Recognition of Staphylococcus aureus ribonuclease P protein by an antibody Fv

A tyrosine near the end of a helix, with exposed backbone on one side and a β-sheet on the other, marked this site on the protein component of Staphylococcus aureus ribonuclease P. Every structure and every verdict on binding here came from computation, and none from experiment.

Target: MLLEKAYRIKKNADFQRIYKKGHSVANRQFVVYTCNNKEIDHFRLGISVSKKLGNAVLRNKIKRAIRENFKVHKSHILAKDIIVIARQPAKDMTTLQIQNSLEHVLKIAKVFNKKIK

Starting Fv: VH: QVKLQQSGAEFVKAGASVKLSCKTSGYDLEYLEIHWVKQSPGQGLEWIGEIMMRYGMTNYNQKFKGKATLTVDKSSSTAYMHLNSLTSEDSAVYYCTSMLQEFDSWGQGTTVTVSS VL: DIELTQSPLSLPVSLGDQASISCTSSQSLENSDYPIYFHWYLQKPGQSPKLLIYTVSNRASGVPDRFSGSGSGTDFTLKISRVEAADLGIYFCSQSLNRIVTFGGGTKLEIK

Structure prediction before any mutation:
């Protein structure tokens, strides 16, 4: 099941604003930008996976794993604009490894309102 | 691994300009900022500004507006810093850096020496 | 701009000593919506600066556990439990609260 349309960042202008005004943290596999947005009452997620990382099948696997992580934690994620950027080491990861790495970097980014498992 | 390779030392006269380069390697860097830092004699660090490689968006320390101009060439994955109207106060080592927490990377530095 | 003031400017030590370096910000670096973007760098002689501690207390990869960072609000501290020769150099604090980066003036850790 995919995240609802309202939870997605699609417009290039929104990505540029978040990159310009937001803050980033990273671990080995992901970079996370976060930006406060007073006009939303739930998070919005943007995903960036470079074509240089791999073919469409691999890129869609990574994007799906990121969306599923946010779906699982939907009620625990603060109302922010969030961009997740996959780094090169993510191409070699299983879905479970991706989920563990995301939880790590998202904790560093302080996007959770409650402790998760 | 992310690597930043900077251009060689510059010996220039006061009033001249110089263009320093920072060649990046790695796919991840197109979504990251490249920061420039000045290290003066006496070892102080001053942040000059940042540029995002993909979109060319810049953010400057106000002190360096008018002195420094940051640009990128996406085709060569190279960030540039142009310093104009050089004085002896611009003599320093200049670093480019990603300033990325778990994966911090710094170039080797470029020494600029300005003579009167 | 947010000013960072380091103390001391020079810290002579004997090998094996504990060392403590202080950094004070001209305004609070806390924001409940974000991590505290406060960091420590070490520049060894003849080298580029390298990240040591990020977001107050997290050690960068490969940094030994004898280094620890702490602090909140305006006051931050770096501690080294047992100084080794490899720890000598200049320590800088930094912050990026409003996307404007500033550095402390540096602390030179050197042998007595």
């Amino acid at each position: 099941m995919l995240l609802e349309k309202a939870y997605r960042i699609k417009k290039n202008a929104d990505f540029q604003r978040i990159y310009k005004k937001g803050h980033s943290v990273a671990n080995r596999q992901f970079v996370v930008y976060t930006c406060n947005n007073k006009e939303i009452d739930h998070f919005r997620l943007g995903i960036s996976v470079s074509k240089k990382l791999g073919n469409a099948v691999l890129r869609n696997k990574i994007k799906r794993a990121i969306r599923e992580n946010f779906k699982v934690h939907k009620s625990h994620i603060l109302a922010k604009d969030i961009i997740v950027i996959a780094r090169q080491p993510a191409k070699d990861m299983t879905t479970l490894q991706i989920q563990n790495s995301l939880e790590h970097v998202l904790k560093i980014a302080k996007v959770f309102n409650k402790k998760i498992k | 691994q992310v690597k930043l390779q900077q251009s060689g030392a510059e010996f220039v006269k006061a009033g001249a300009s110089v263009k320093l380069s920072c060649k990046t390697s790695g796919y991840d860097l197109e979504y990251l900022e490249i920061h420039w830092v000045k290290q003066s004699p006496g070892q102080g660090l001053e942040w000059i500004g940042e540029i995002m490689m993909r979109y060319g968006m810049t953010n400057y320390n106000q002190k360096f507006k008018g002195k420094a101009t940051l640009t990128v060439d996406k085709s060569s994955s190279t960030a540039y810093m142009h310093l104009n109207s050089l004085t002896s106060e611009d003599s320093a080592v200049y670093y480019c850096t990603s300033m990325l927490q778990e994966f911090d990377s710094w170039g080797q530095g470029t020494t600029v020496t300005v003579s009167s | 701009d947010i000013e960072l003031t380091q103390s001391p400017l020079s810290l002579p030590v004997s090998l094996g000593d504990q060392a403590s370096i202080s950094c004070t910000s001209s305004q609070s670096l806390e924001n409940s919506d974000y991590p505290i973007y406060f960091h420590w760098y070490l520049q060894k002689p003849g080298q580029s600066p390298k990240l040591l501690i990020y977001t107050v207390s997290n050690r960068a990869s490969g940094v030994p556990d004898r280094f620890s960072g702490s602090g909140s609000g305006t006051d931050f501290t770096l501690k080294i439990s047992r100084v080794e020769a490899a720890d000598l150099g200049i320590y800088f604090c930094s912050q990026s609260l409003n996307r404007i980066v500033t550095f402390g003036g540096g602390t030179k850790l050197e042998i007595k």

Numbering is sequential along each chain. Antibody residues are labelled heavy or light, and unlabelled numbered residues belong to the target. Each mutant was compared with its parent, the best design up to that point.

1. With phenylalanine in place of heavy Leu100, threonine in place of light Ser61 and aspartate in place of light Ser96, the Fv likely ranked far below the parent as a predicted binder. The leucine had rested against Ala26, while the serines had made little or no contact. Crowding by the larger ring was plausible, but the mutant gave no reliable pose, and no substitution could be singled out.

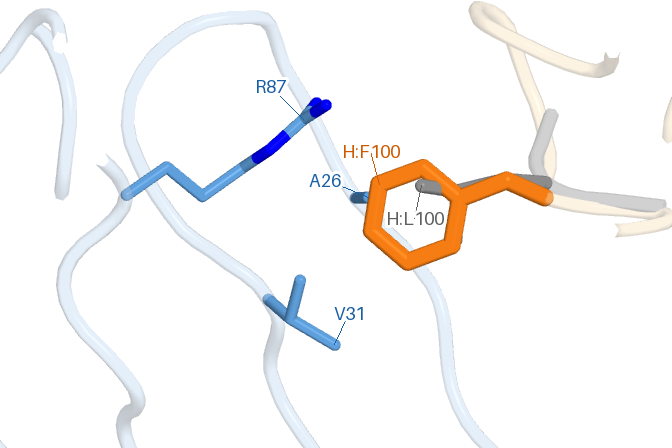
Phenylalanine (orange) in place of heavy Leu100 (gray), overlaid on the parent's pose, with target Ala26, Val31 and Arg87 (blue). Only one of the repeated predictions is pictured each time, with dashes for its possible hydrogen bonds; a bond that most other predictions lack is treated as absent in the text.

2. Once histidine was put in place of light Arg99, the predicted interaction was severely undermined. The arginine had lain against His23 and hydrogen-bonded to the backbone of Tyr19, Lys20 and Gly22. Carbonyls at the end of a helix suit a long, positively charged donor. Histidine, shorter and mostly neutral, probably could not serve, and no dependable pose emerged.

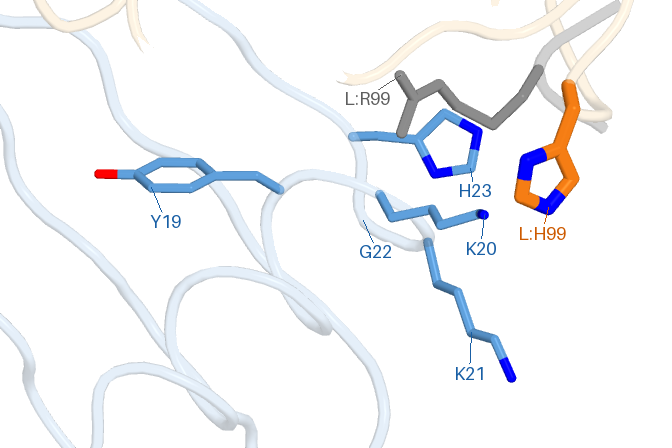
Histidine in place of light Arg99, overlaid on the parent's pose beside target Tyr19 through His23.

3. The outcome of aspartate in place of light Ser61 and glutamine in place of light Arg99 was a large loss of predicted binding. The serine had no lasting contact, so suspicion fell on losing the arginine's backbone bonds. The mutant could not be placed with confidence, suggesting that a neutral donor was insufficient.

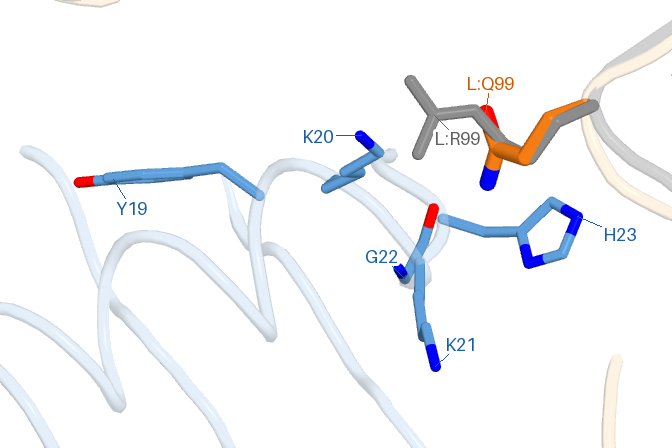
Glutamine in place of light Arg99, overlaid on the parent's pose beside target Tyr19 through His23.

4. Grafting threonine in place of light Ile36 and lysine in place of light Leu97 onto the parent improved its modelled grip. Light position 36 made no stable contact before or after, and the lysine only grazed His23, as the leucine had. The contacts left the gain unexplained. This mutant became the parent.

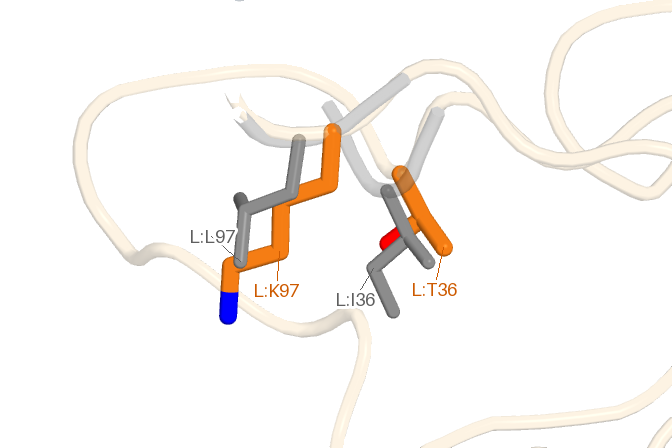
Lysine in place of light Leu97 and threonine in place of light Ile36, with no target residue near enough to draw.

5. Serine in place of light Tyr37 and tryptophan in place of light Arg99, set against the parent, gave much weaker predicted binding. Both original residues had leaned on His23, and the arginine had bonded to the backbone of Tyr19 and Gly22. No trustworthy pose remained, again consistent with a need for positive charge, although losing the tyrosine may also have mattered.

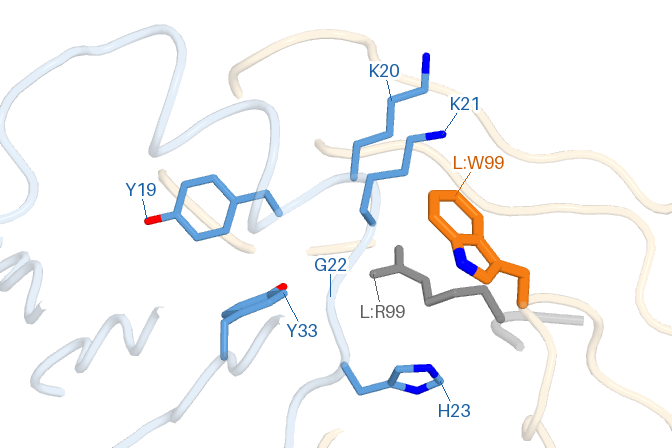
Tryptophan in place of light Arg99, overlaid on the parent's pose with target Tyr19 through His23 and Tyr33.

6. With glutamine in place of heavy Met57, leucine in place of heavy Phe103 and glutamate in place of light Tyr34, the Fv likely ranked far above the parent as a predicted binder. The methionine had touched Gln16, Tyr19 and Lys20; glutamine kept Lys20 and hydrogen-bonded to the Gln16 backbone. Leucine met Ala26 and Arg87, whereas phenylalanine had met Arg28. Glutamate bonded to the side chain of Asn36, whose backbone the tyrosine had bound. Better polar pairing perhaps helped, but neighbouring contacts also shifted, and credit could not be divided. All three were kept.

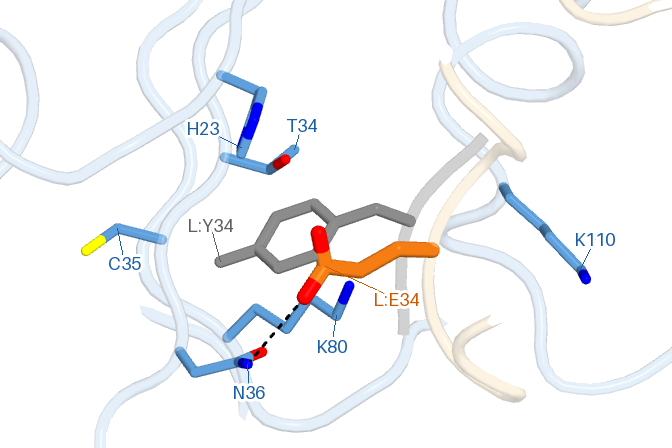
Glutamate in place of light Tyr34, with target Thr34, Asn36, Lys80 and Lys110.

7. Once proline stood in place of heavy Gly26, and arginine in place of both heavy Tyr55 and light Tyr54, the computed interaction was badly undermined. The glycine backbone had bonded to Arg87, the heavy tyrosine had bonded to Asn12 and covered Gln16 and Tyr19, and the light tyrosine had touched Ile108. Backbone strain, lost aromatic packing or repulsion from this basic target could each explain why no clear pose was found.

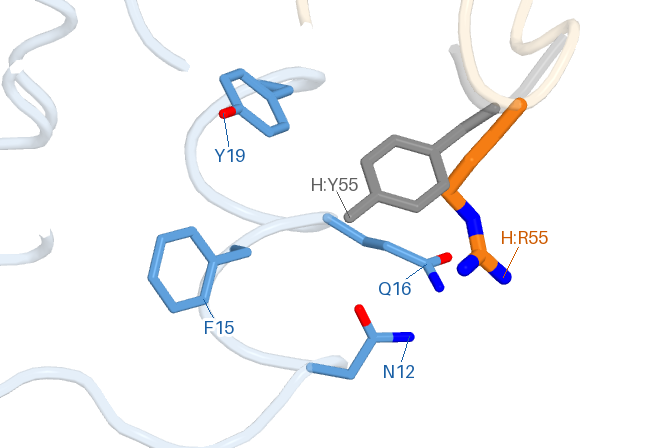
Arginine in place of heavy Tyr55, overlaid on the parent's pose with target Asn12, Phe15, Gln16 and Tyr19.

8. The outcome of arginine in place of heavy Glu33 was a gain in predicted binding. Arginine gave up the glutamate's hydrogen bond to target Tyr33, still lay against that residue, and reached the backbone of Tyr19 and Gly22. The helix end apparently welcomed a second donor. The substitution was carried forward.

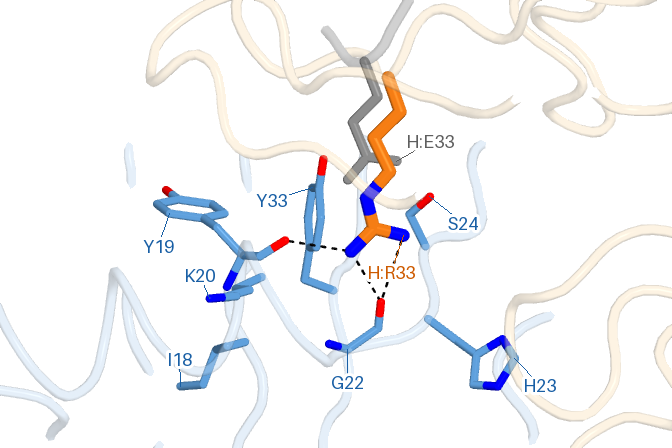
Arginine in place of heavy Glu33, with target Tyr19, Gly22 and Tyr33.

9. Grafting histidine in place of heavy Arg33, phenylalanine in place of heavy Gln101 and glycine in place of light Asp33 onto the parent left its modelled grip about unchanged. Histidine kept the Tyr19 backbone bond but missed Gly22. Phenylalanine traded a bond to the Ala26 backbone for contact with Ile108, perhaps compensating. Glycine lost contact with Leu78 but retained the main-chain bond to Lys80, which needed no side chain. The parent stayed.

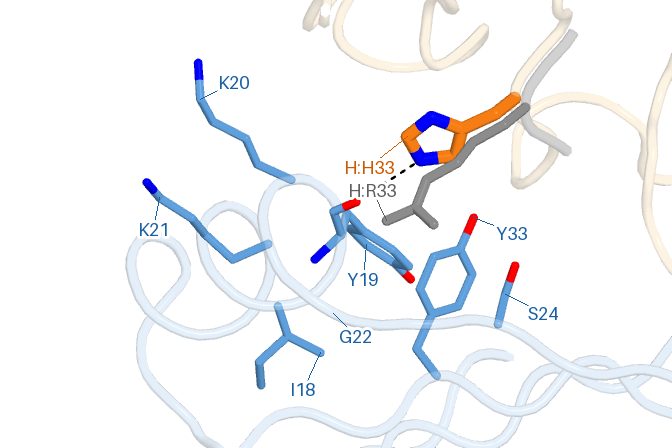
Histidine in place of heavy Arg33, with target Tyr19, Gly22 and Tyr33.

10. Aspartate in place of heavy Tyr31, lysine in place of heavy Arg54 and tyrosine in place of light Asn58, set against the parent, gave roughly equivalent predicted binding. Aspartate preserved the main-chain bond to target Tyr33 and the contact with Ile85, and the other two positions scarcely met the target. None was retained.

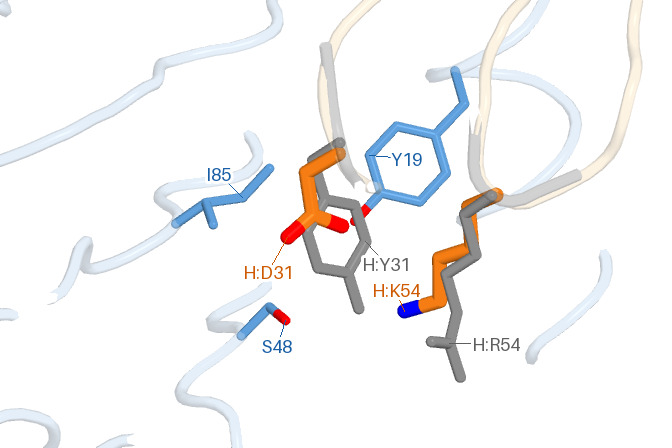
Aspartate in place of heavy Tyr31 and lysine in place of heavy Arg54, with target Tyr19, Ser48 and Ile85.

11. With histidine in place of heavy Tyr27, aspartate in place of heavy Tyr31 and serine in place of heavy Gln101, the Fv likely ranked above the parent as a predicted binder. Histidine kept the Gln88 contact, and this time aspartate added hydrogen bonds to Tyr19 and Ser48. Serine retained the bond to the Ala26 backbone and settled against that residue, while heavy Glu102 gained a backbone-to-backbone bond there. Aspartate had brought no evident gain in mutant 10, so the benefit may have depended on the combination. All three entered the parent.

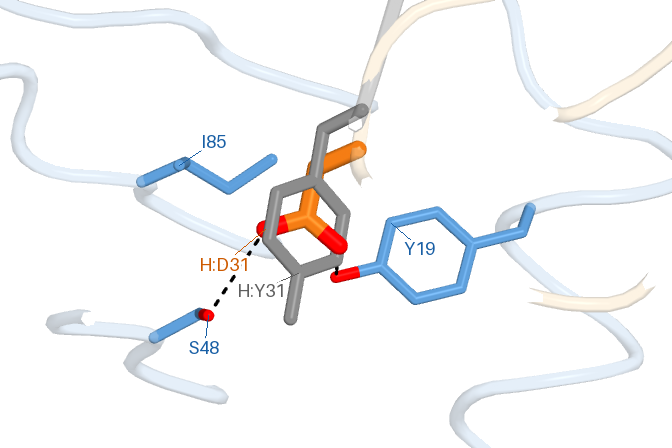
Aspartate in place of heavy Tyr31, with target Tyr19, Ser48 and Ile85.

12. Once tyrosine was put in place of heavy Ser101, the predicted interaction was preserved much as in the parent. The ring kept Val25 and reached Ile108, possibly offsetting the loss of both Ala26 bonds and of the bond from light Glu34 to Asn36. Serine was retained.

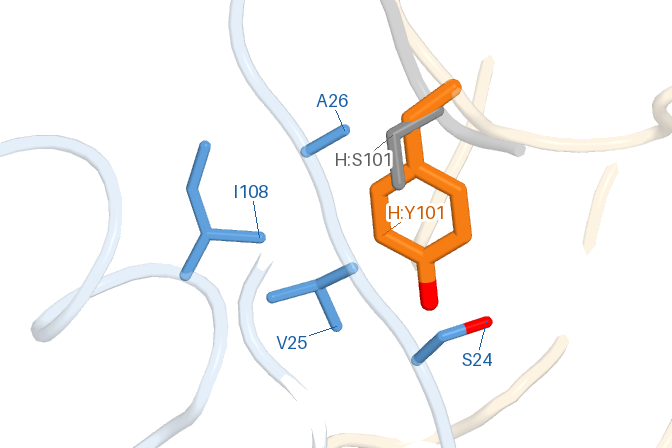
Tyrosine in place of heavy Ser101, with target Ser24, Val25, Ala26 and Ile108.

13. The outcome of tyrosine in place of both heavy His27 and heavy Asp31, with lysine in place of light Arg99, was no real change in predicted binding. Heavy position 27 lost Gln88, and heavy position 31 exchanged its Tyr19 and Ser48 bonds for one to Arg87 and wider packing. Lysine kept the His23 contact and, of the backbone bonds, only that to Gly22. Its length and charge may have sufficed, although this parent also had heavy Arg33 at the helix end. The parent stood.

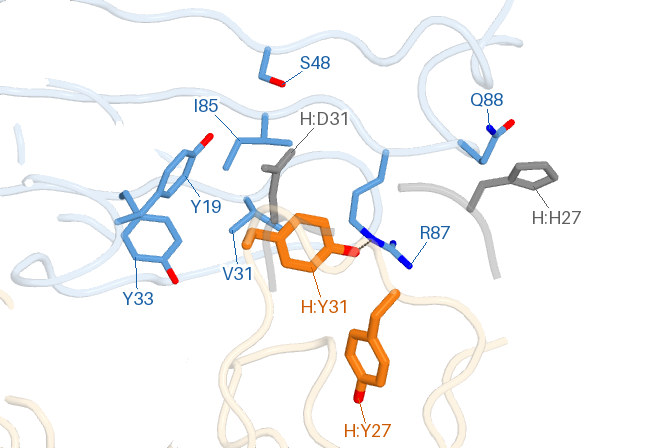
Tyrosine in place of heavy Asp31 and heavy His27, with target Val31, Tyr33, Ile85, Arg87 and Gln88.

14. Grafting tyrosine in place of heavy His27, histidine in place of heavy Arg33 and leucine in place of heavy Met99 onto the parent left its computed grip essentially unchanged. Tyrosine touched Lys52 as well as Gln88. Histidine again held the Tyr19 backbone and lost Gly22, but added a bond to target Tyr33. Heavy position 99 remained without lasting contact. None was adopted.

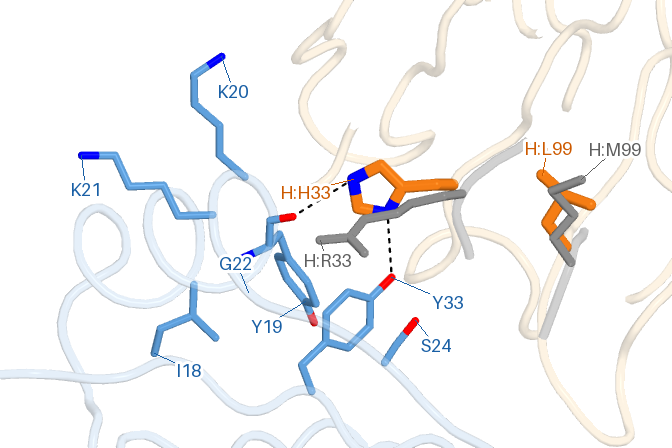
Histidine in place of heavy Arg33 and leucine in place of heavy Met99, with target Tyr19, Gly22 and Tyr33.

The best design was mutant 11, which inherited the substitutions of mutants 4, 6 and 8. Its interface was confidently modelled, and its predicted binding ranked far above that of the starting Fv.

Final Fv: VH: QVKLQQSGAEFVKAGASVKLSCKTSGHDLEDLRIHWVKQSPGQGLEWIGEIMMRYGQTNYNQKFKGKATLTVDKSSSTAYMHLNSLTSEDSAVYYCTSMLSELDSWGQGTTVTVSS VL: DIELTQSPLSLPVSLGDQASISCTSSQSLENSDEPTYFHWYLQKPGQSPKLLIYTVSNRASGVPDRFSGSGSGTDFTLKISRVEAADLGIYFCSQSKNRIVTFGGGTKLEIK

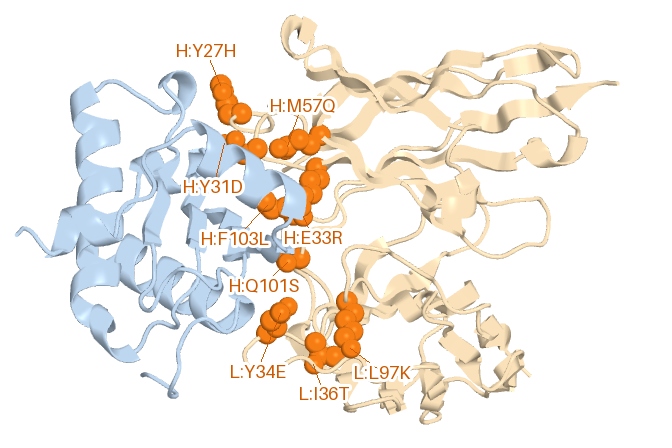
The final complex, with the target pale blue, the Fv pale orange and side chains differing from the start as orange spheres.

The predictions chiefly favored hydrogen-bond donors facing the target backbone from Tyr19 to Gly22. Light position 99 suited a long cation, arginine or, in one late combination, lysine. Heavy position 33 preferred arginine to glutamate and tolerated histidine. Around them, on evidence from combined substitutions only, the models favored heavy Tyr55 and heavy Gln57 along the helix, heavy Leu100 and heavy Leu103 over Ala26, light Tyr37 against His23 and light Glu34 at Asn36. Heavy positions 27, 31 and 101 accepted varied side chains. The predictions argued against histidine, glutamine or tryptophan at light position 99 and, less certainly, against enlarging heavy Leu100 or exchanging the contacting tyrosines for arginine.